Q: What is the target, and where does the binder sit on it?

A: It is a MoaD family protein from Eggerthellaceae. The site spans helices and loops, mixing acidic side chains with hydrophobic ones. Every structure and every effect on binding here comes from computer prediction, not measurement.

Q: The target sequence is: MLVKFFATYRQIAGCKSCDVPAPQDVLALMEELSKRWPEFRNLILNEDGTDKGDDVIIMVNGRHIEHLEGVATPLTEQDYVAVTPLVAGG

The binder is a nanobody, numbered sequentially like the target, and starts as: QVQLQESGGGLVQPGGSLRLSCAASGLPFRYYLISWYRQAPGKERELVATTGGPFVPDQYADSVKGRFTISRDNAKNTVSLQMNSLKPEDTAVYYCNLRYLGYRSSDNYWGQGTQVTVSS

Here is the predicted structure of the unmutated complex.
């Protein structure tokens, strides 16, 4: 599954696009991103493990997950995911 | 319909053990922060233990740390609280609580509670 990073997230990931084996859903994606790149944990999640939502936009096939099933949105290997800060340099 | 049921409470002697369970139907535990709370007569409800999202280590109140263990099984849609070395001070009604992990939700579910009594 292709994951595309934007703005300062490219420096965290070390890539503009990275291949990540498709997890079950967006919650599992957030888990995988946080494991693979520990800096993403605090960008994506609150201290209690809930989705921040305000600071990070996750899009699946061009749609924001809040217009899908949120963290329960299912994923497949054919999906493409974009991860971008809400405020990408203004 | 969402249904949340605690079980495993009872009367036990000091130093004994109990295992509480919380089971749900109508919602998958995978997407919830799950906590055990307790309330003794005349006291406020207090947090006992929390099992969080994918990266939050399990959390415990200082009064139960080392004696209680929370665990979840998302495939079975259950969470458990193993309570060892029980003390009279642990006497309370124990509640399971679920709070949604996703953004923009106020989903917050409580069970009916299960009584734990630690007495000679």
């Amino acid at each position: 599954m292709l994951v595309k990073f934007f703005a300062t997230y490219r420096q965290i990931a070390g890539c503009k696009s990275c291949d990540v084996p498709a997890p079950q859903d967006v919650l599992a994606l957030m888990e995988e991103l946080s494991k693979r790149w520990p800096e993403f944990r605090n960008l994506i999640l609150n201290e209690d493990g809930t989705d921040k939502g305000d600071d990070v936009i996750i899009m699946v096939n061009g749609r924001h997950i809040e217009h899908l099933e949120g963290v329960a949105t299912p994923l497949t290997e054919q999906d493409y995911v974009a991860v971008t800060p809400l405020v990408a340099g203004g | 319909q969402v249904q949340l049921q605690e079980s495993g409470g009872g009367l036990v002697q000091p130093g004994g053990s109990l295992r509480l369970s919380c089971a749900a139907s109508g919602l998958p535990f995978r997407y919830y922060l799950i906590s055990w709370y307790r309330q003794a007569p005349g006291k406020e409800r207090e947090l006992v233990a929390t099992t969080g999202g994918p990266f939050v280590p399990d959390q415990y109140a200082d009064s139960v740390k080392g004696r209680f263990t929370i665990s979840r099984d998302n495939a079975k849609n259950t969470v458990s609280l193993q309570m060892n070395s029980l003390k009279p001070e642990d006497t309370a009604v124990y509640y399971c609580n679920l709070r949604y992990l996703g953004y923009r939700s106020s989903d917050n579910y409580w069970g009916q509670g299960t009584q734990v009594t630690v007495s000679s």

What holds the two together?

A: The nanobody's CDR1 loop meets target Asp25 and Leu27, CDR2 lies against target Glu31 and Leu45, and CDR3 follows the target loop from Asp48 to Asp54. Each design is compared with the parent sequence, meaning the best one so far.

Q: The first design changes Gly102 to Arg and Tyr103 to Leu in CDR3. The glycine grazes target Asp51 and Val71, while the tyrosine lies along target Asp51 to Asp54 and hydrogen-bonds to Asp54. What happens?

A: It is predicted to bind far worse, with no reliable placement on the target. Arginine may need more room than glycine leaves, or leucine may be a poor substitute for a flat ring.

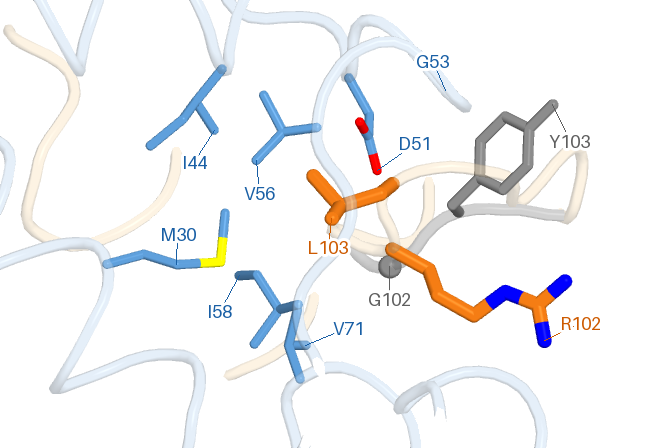
Gly102 to Arg and Tyr103 to Leu, with old side chains gray, new ones orange, and target residues including Asp51, Gly53 and Val71 blue. Throughout, dashed lines are the polar contacts of just the one model drawn; only those that persist from model to model count as bonds in the text.

Q: What about Phe55 to Trp with Tyr100 to Arg? Phe55 rests on target Met30, Glu31 and Leu45, and Tyr100 on target Val71.

A: This design is predicted to bind worse. Trp55 trades target Met30 for Leu27, and Arg100 only skims the surface. Binder Arg104 gains a salt bridge to target Asp54, but binder Val56 leaves target Asp48, and binder Leu101 loses target Leu27 and its backbone bond to Asp51. The losses probably outweigh the new charge pair.

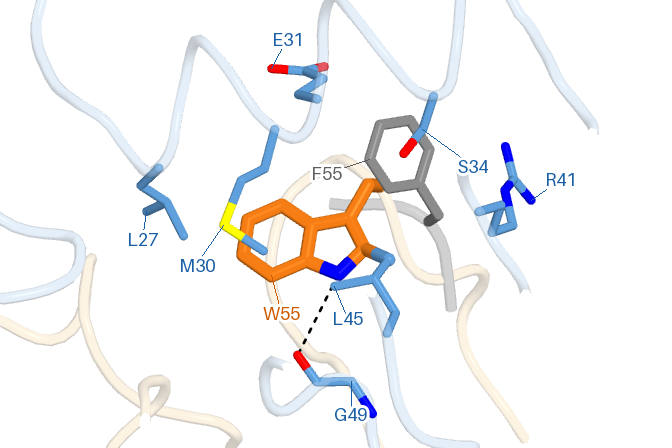
Phe55 to Trp, near target Leu27, Met30, Glu31 and Leu45.

Q: Next come Tyr31 to Phe and Tyr103 to His. Tyr31 hydrogen-bonds to target Asp25 and also touches Leu27, Val71 and Ala72, while Tyr103 covers target Asp51 to Asp54.

A: The pair is predicted to bind worse. Phe31 keeps the packing but has no hydroxyl for target Asp25. His103 hydrogen-bonds to target Asp54 and the Lys52 backbone, though it no longer packs against Asp54. Either loss could be responsible.

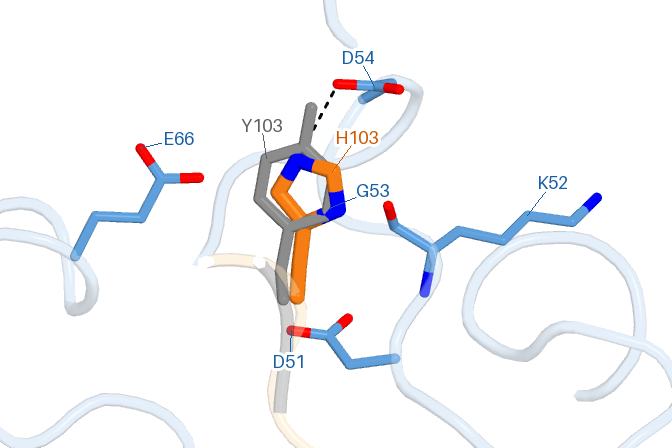
Tyr103 to His, beside target Asp51, Lys52, Gly53 and Asp54.

Q: Suppose Tyr103 to His, on that same target loop, comes with Leu101 to Gly. Leu101 touches target Leu27 and Thr50, and its backbone bonds to that of target Asp51.

A: Then the nanobody is predicted to bind far worse, and its position is uncertain. Glycine removes a hydrophobic side chain and loosens the backbone, which may unsettle CDR3.

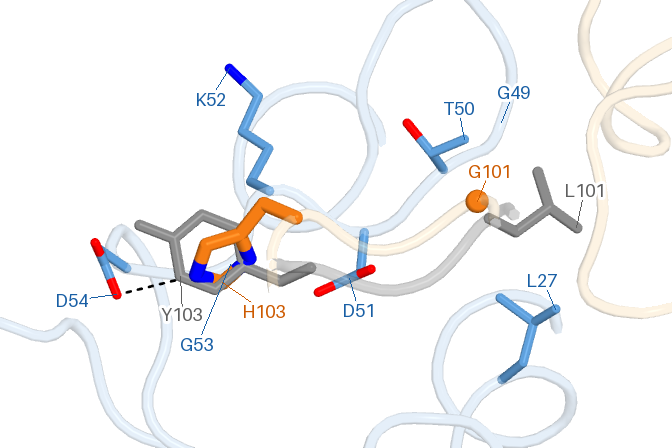
Leu101 to Gly and Tyr103 to His, near target Leu27, Thr50, Asp51 and Asp54.

Q: How about Arg30 to Lys and Tyr103 to Arg? Arg30 forms a salt bridge with target Asp25 and leans on Leu27, and Tyr103 bonds to target Asp54.

A: It is predicted to bind worse, without a dependable pose. Both new residues are positive and replace partners of acidic groups, so matching charge seems insufficient by itself.

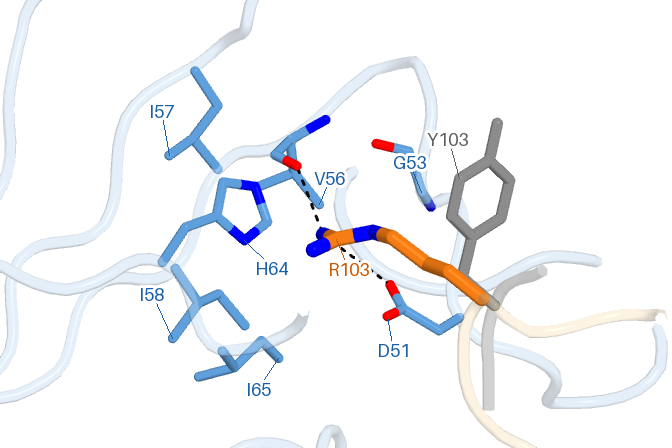
Tyr103 to Arg, with target Asp51, Gly53 and His64.

Q: And Arg99 to Glu with Tyr100 to Leu? Arg99 makes a salt bridge to target Asp48, and Tyr100 contacts target Val71.

A: That design is predicted to bind far worse. No convincing complex emerges. Glutamate would plausibly repel target Asp48, though losing the neighbouring ring may also matter.

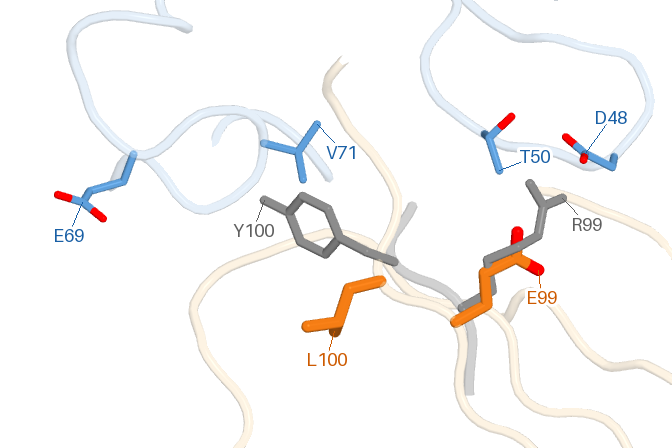
Arg99 to Glu and Tyr100 to Leu, overlaid on the parent pose near target Asp48 and Val71.

Q: In CDR2, what do Pro54 to Leu and Val56 to Ala do? The proline touches target Glu31, and the valine target Asp48.

A: The result is predicted to bind better and becomes the parent sequence. Leu54 reaches target Leu27 and Leu45, and its backbone hydrogen-bonds to that of target Gly49. Ala56 still touches target Asp48, although binder Phe55 loses target Met30 and binder Tyr103 loses target Asp51. Leucine offers hydrophobic reach and a backbone NH that proline lacks, a likely benefit, but the alanine's share cannot be separated.

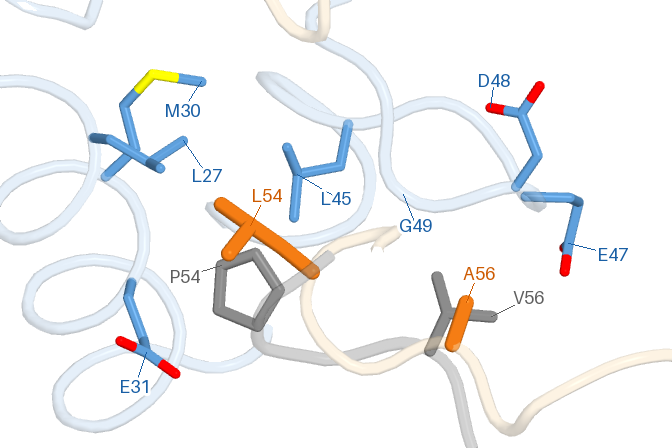
Pro54 to Leu and Val56 to Ala, among target Leu27, Leu45, Asp48 and Gly49.

Q: On this new parent sequence, take Arg99 to Ala and Leu101 to Asp. Arg99 pairs with target Asp48, and Leu101 sits against target Leu27 and Thr50.

A: This one is predicted to bind far worse and cannot be placed with confidence. Alanine cannot form the salt bridge, and aspartate brings negative charge to a partly hydrophobic spot flanked by acids. Both could hurt.

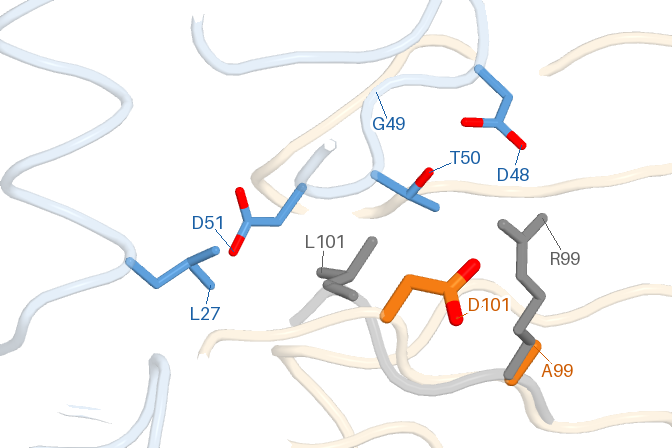
Arg99 to Ala and Leu101 to Asp, overlaid on the parent pose near target Leu27, Asp48 and Thr50.

Q: What of Tyr100 to Arg and Gly102 to Ser? Tyr100 now both touches target Val71 and bonds to its backbone, while Gly102 brushes target Asp51 and Val71.

A: The design is predicted to bind far worse. Yet Arg100 bonds to the backbone of target Glu69, Ser102 bonds to target Asp51, binder Leu54 reaches target Glu31, and binder Arg104 forms salt bridges with target Asp54 and Glu66. These gains do not explain the drop. Lost ring packing or lost glycine flexibility might.

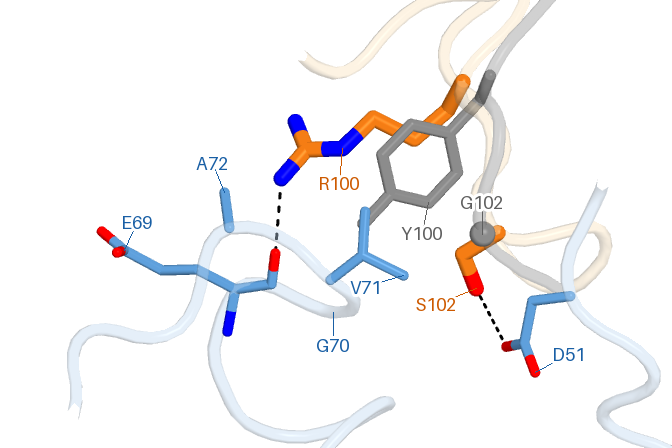
Tyr100 to Arg and Gly102 to Ser, near target Asp51, Glu69 and Val71.

Q: In CDR1, consider Arg30 to Val and Leu33 to Lys. Arg30 engages target Asp25 and Leu27, while Leu33 only just reaches target Asp48 and Thr50.

A: It is predicted to bind far worse. Lys33 gains a salt bridge to target Asp48, and binder Tyr100 a bond to the target Glu69 backbone. However, Val30 merely grazes target Leu27, and binder Tyr103 loses its bond to target Asp54. The new salt bridge apparently cannot replace the one to target Asp25.

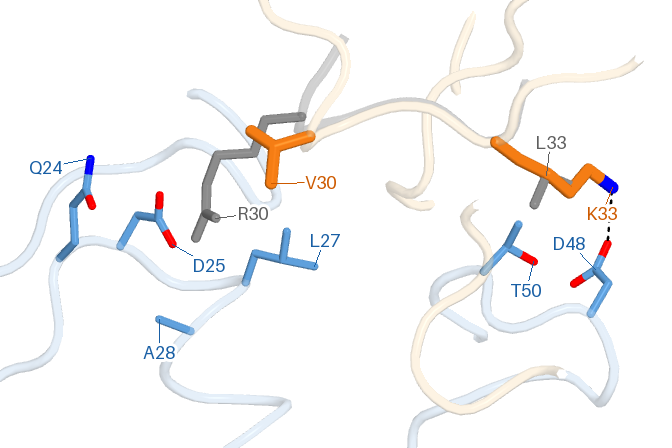
Arg30 to Val and Leu33 to Lys, near target Asp25, Leu27, Asp48 and Thr50.

Q: Another design has Arg30 to Tyr and Tyr103 to Phe. Arg30 pairs with target Asp25, and Tyr103 lies on target Gly53 and Asp54, bonding to the latter.

A: The nanobody is predicted to bind far worse, with no trustworthy arrangement. Each mutation removes a group that engages a target aspartate, a charge in one case and a hydroxyl in the other, which may account for it.

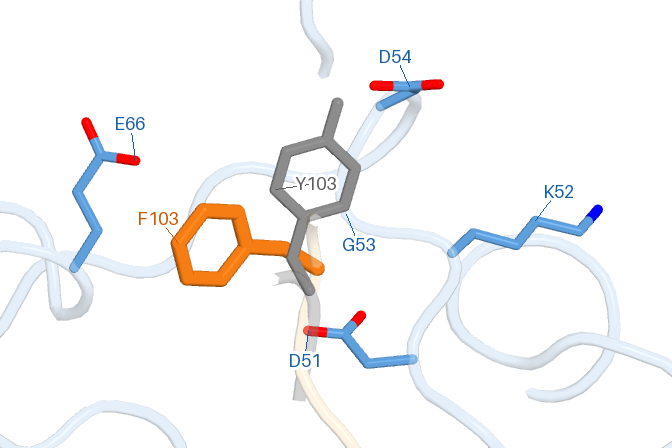
Tyr103 to Phe, overlaid on the parent pose beside target Gly53 and Asp54.

Q: What follows from Arg99 to Ile and Arg104 to Val? The first arginine pairs with target Asp48, and the second has only a glancing contact with target Glu66.

A: This design is predicted to bind far worse, and its pose is unresolved. Removing positive charge probably suits this acidic surface poorly, especially where a salt bridge goes with it.

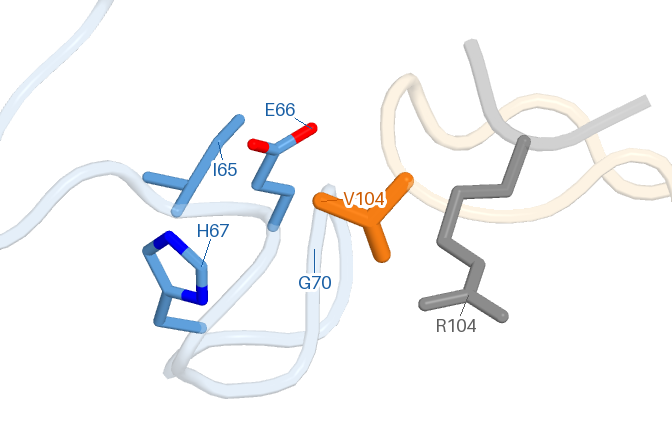
Arg104 to Val, overlaid on the parent pose near target Glu66 and His67.

Q: And Phe55 to Trp with Tyr100 to Ile? Phe55 now touches target Glu31, Ser34, Lys35, Arg41 and Leu45, with its backbone bonded to Arg41. Tyr100 holds target Val71.

A: The combination is predicted to bind far worse, leaving no clear pose to inspect. Tryptophan may fit poorly against the helices, and branched isoleucine may not cover target Val71 as a ring does.

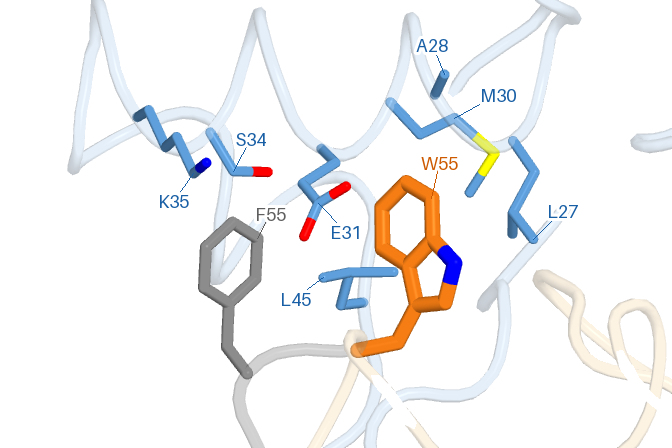
Phe55 to Trp, overlaid on the parent pose by target Glu31, Ser34, Lys35 and Leu45.

Q: How do Tyr31 to Trp and Arg99 to His fare? Tyr31 bonds to target Asp25 amid Leu27, Val71 and Ala72, and Arg99 pairs with target Asp48.

A: The design is predicted to bind far worse and has no reliable docking position. Tryptophan is bulkier and lacks the hydroxyl, while histidine is shorter than arginine and mostly neutral, so both aspartate contacts may suffer.

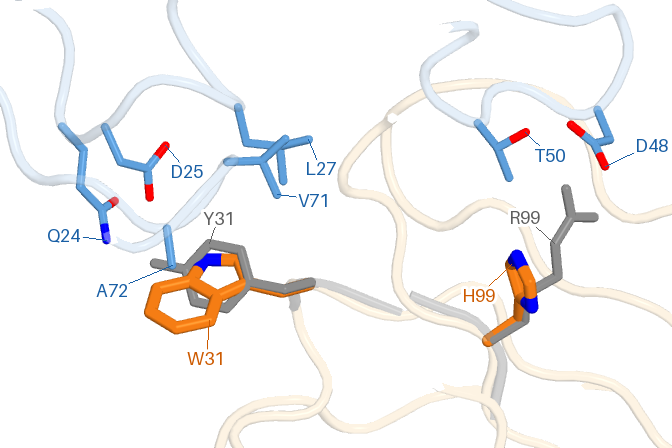
Tyr31 to Trp and Arg99 to His, overlaid on the parent pose near target Asp25, Leu27 and Asp48.

Q: What about Tyr100 to Phe and Leu101 to Met? Tyr100 touches target Val71 and bonds to its backbone. Leu101 contacts target Leu27 and Thr50 and pairs backbones with Asp51.

A: This is predicted to bind better, and both mutations join the parent sequence. Phe100 gives up the hydrogen bond but covers target Val71 and Ala72. Met101 keeps the leucine's contacts, and binder Leu54 adds target Glu31. A closer hydrophobic fit, from either mutation or both, is a reasonable guess.

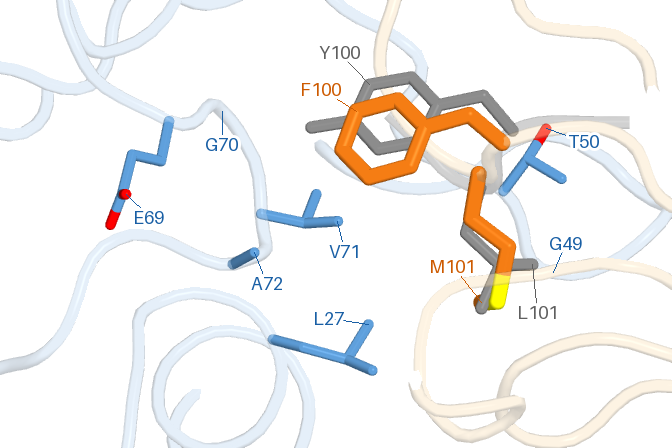
Tyr100 to Phe and Leu101 to Met, against target Leu27, Thr50, Val71 and Ala72.

Q: Next are Tyr31 to Phe and Phe55 to His. Tyr31 bonds to target Asp25, and Phe55 lies among target Glu31, Ser34, Lys35, Arg41 and Leu45.

A: That design is predicted to bind worse. Phe31 loses the hydrogen bond and target Val71, and binder Arg30 slips off target Leu27. His55 bonds to the backbone of target Glu31 but packs only against Arg41. The missing hydroxyl and thinner packing are both plausible causes.

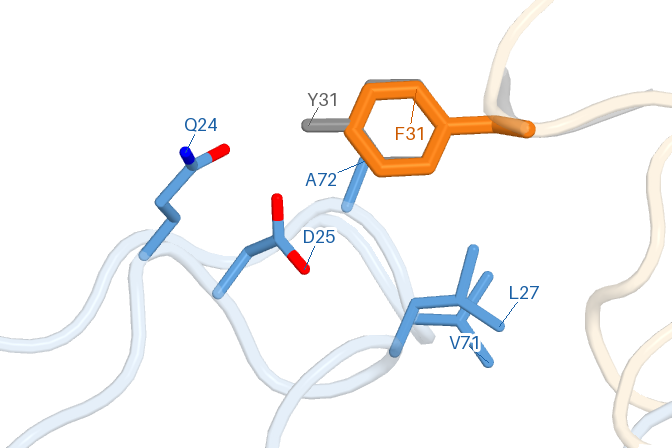
Tyr31 to Phe, near target Asp25, Leu27, Val71 and Ala72.

Q: What happens with Phe29 to Ile and Ile34 to Gly? Neither CDR1 residue has a consistent contact with the target.

A: The design is predicted to bind better and takes over as the parent sequence. The new residues make no consistent contact either, so the contacts do not explain the gain. An indirect effect on loop shape is possible.

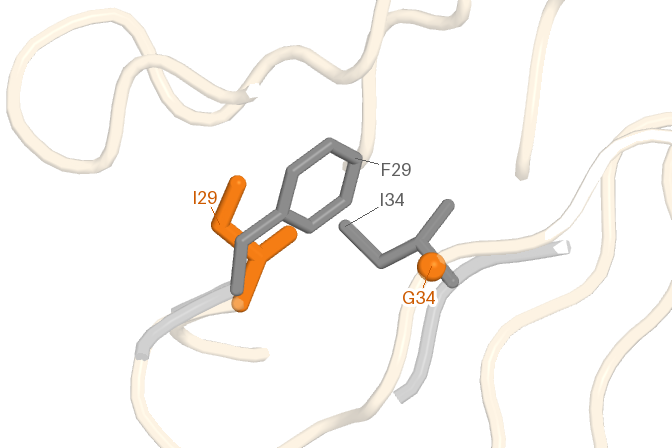
Phe29 to Ile and Ile34 to Gly, with no target residue close enough to draw.

Q: And Gly52 to Leu with Tyr103 to Leu? Binder Gly52 grazes target Asp48, and Tyr103 now rests on target Lys52, Gly53 and Asp54.

A: It is predicted to bind far worse, and the nanobody shifts. Leu52 touches target Gly49, while Leu103 makes only faint contacts. Binder Leu33 loses target Thr50, binder Leu54 loses target Met30, and binder Gly53 loses its backbone bond to target Asp48. Added bulk may displace CDR2, and losing the ring may release CDR3.

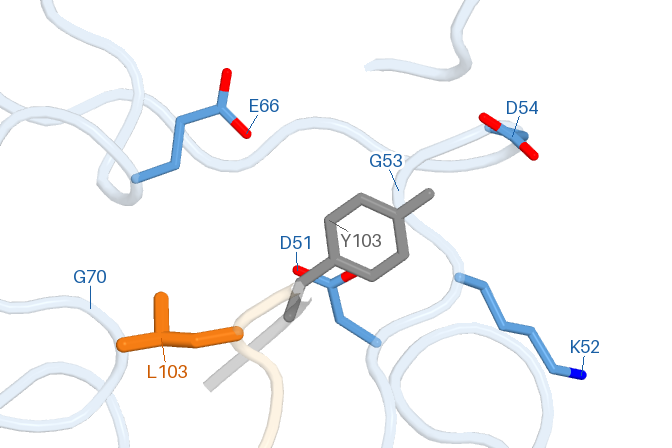
Tyr103 to Leu, near target Asp51, Lys52, Gly53, Asp54 and Glu66.

Q: How about Tyr31 to Asn and Phe100 to Tyr? Both existing rings touch target Val71 and Ala72, and Tyr31 also engages target Asp25 and Leu27.

A: This design is predicted to bind far worse. Asn31 retains only target Ala72, while Tyr100 trades that residue for a bond to the target Val71 backbone. Binder Arg30 moves from target Leu27 to Gln24, and the backbone of binder Tyr103 gains a bond to target Asp51. Asparagine seems too short to replace the ring, though the restored hydroxyl may contribute.

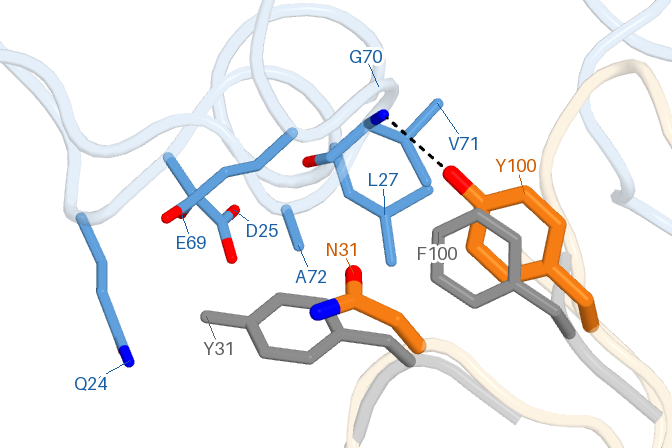
Tyr31 to Asn and Phe100 to Tyr, near target Asp25, Leu27, Val71 and Ala72.

Q: Which design is best overall?

A: The one combining Phe29 to Ile, Ile34 to Gly, Pro54 to Leu, Val56 to Ala, Tyr100 to Phe and Leu101 to Met. It is predicted to bind far better than the start, with a confidently modelled interface.

Its sequence is: QVQLQESGGGLVQPGGSLRLSCAASGLPIRYYLGSWYRQAPGKERELVATTGGLFAPDQYADSVKGRFTISRDNAKNTVSLQMNSLKPEDTAVYYCNLRFMGYRSSDNYWGQGTQVTVSS

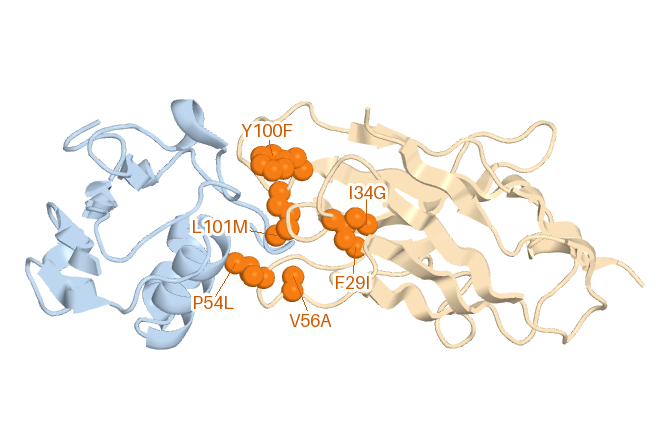
The whole final complex, with the target pale blue, the binder pale orange and side chains that differ from the start as orange spheres.

Q: So what does this target want from a binder?

A: The predictions favor hydrophobic packing bordered by partners for the target's aspartates. Binder Arg30 and Tyr31 supply a charge and a hydroxyl to target Asp25, and binder Arg99 pairs with target Asp48. Binder Leu54 and Met101 put nonpolar side chains against target Leu27 and, along with binder Gly53, make backbone bonds to the target loop from Asp48 to Asp51. Rings suit the surrounding surfaces: binder Phe55 on the helices, Phe100 on target Val71 and Ala72, and binder Tyr103 on target Lys52 to Asp54. The favored nanobody also keeps small residues at 52, 56 and 102, and carries Ile29 and Gly34 for reasons the contacts leave open.

Because the mutations come in pairs, each preference is an inference. Together, the predictions argue against replacing the salt-bridging arginines or the tyrosines at binder positions 31 and 103, putting glycine or an acid at 101, or trading ring packing for extra polar contacts.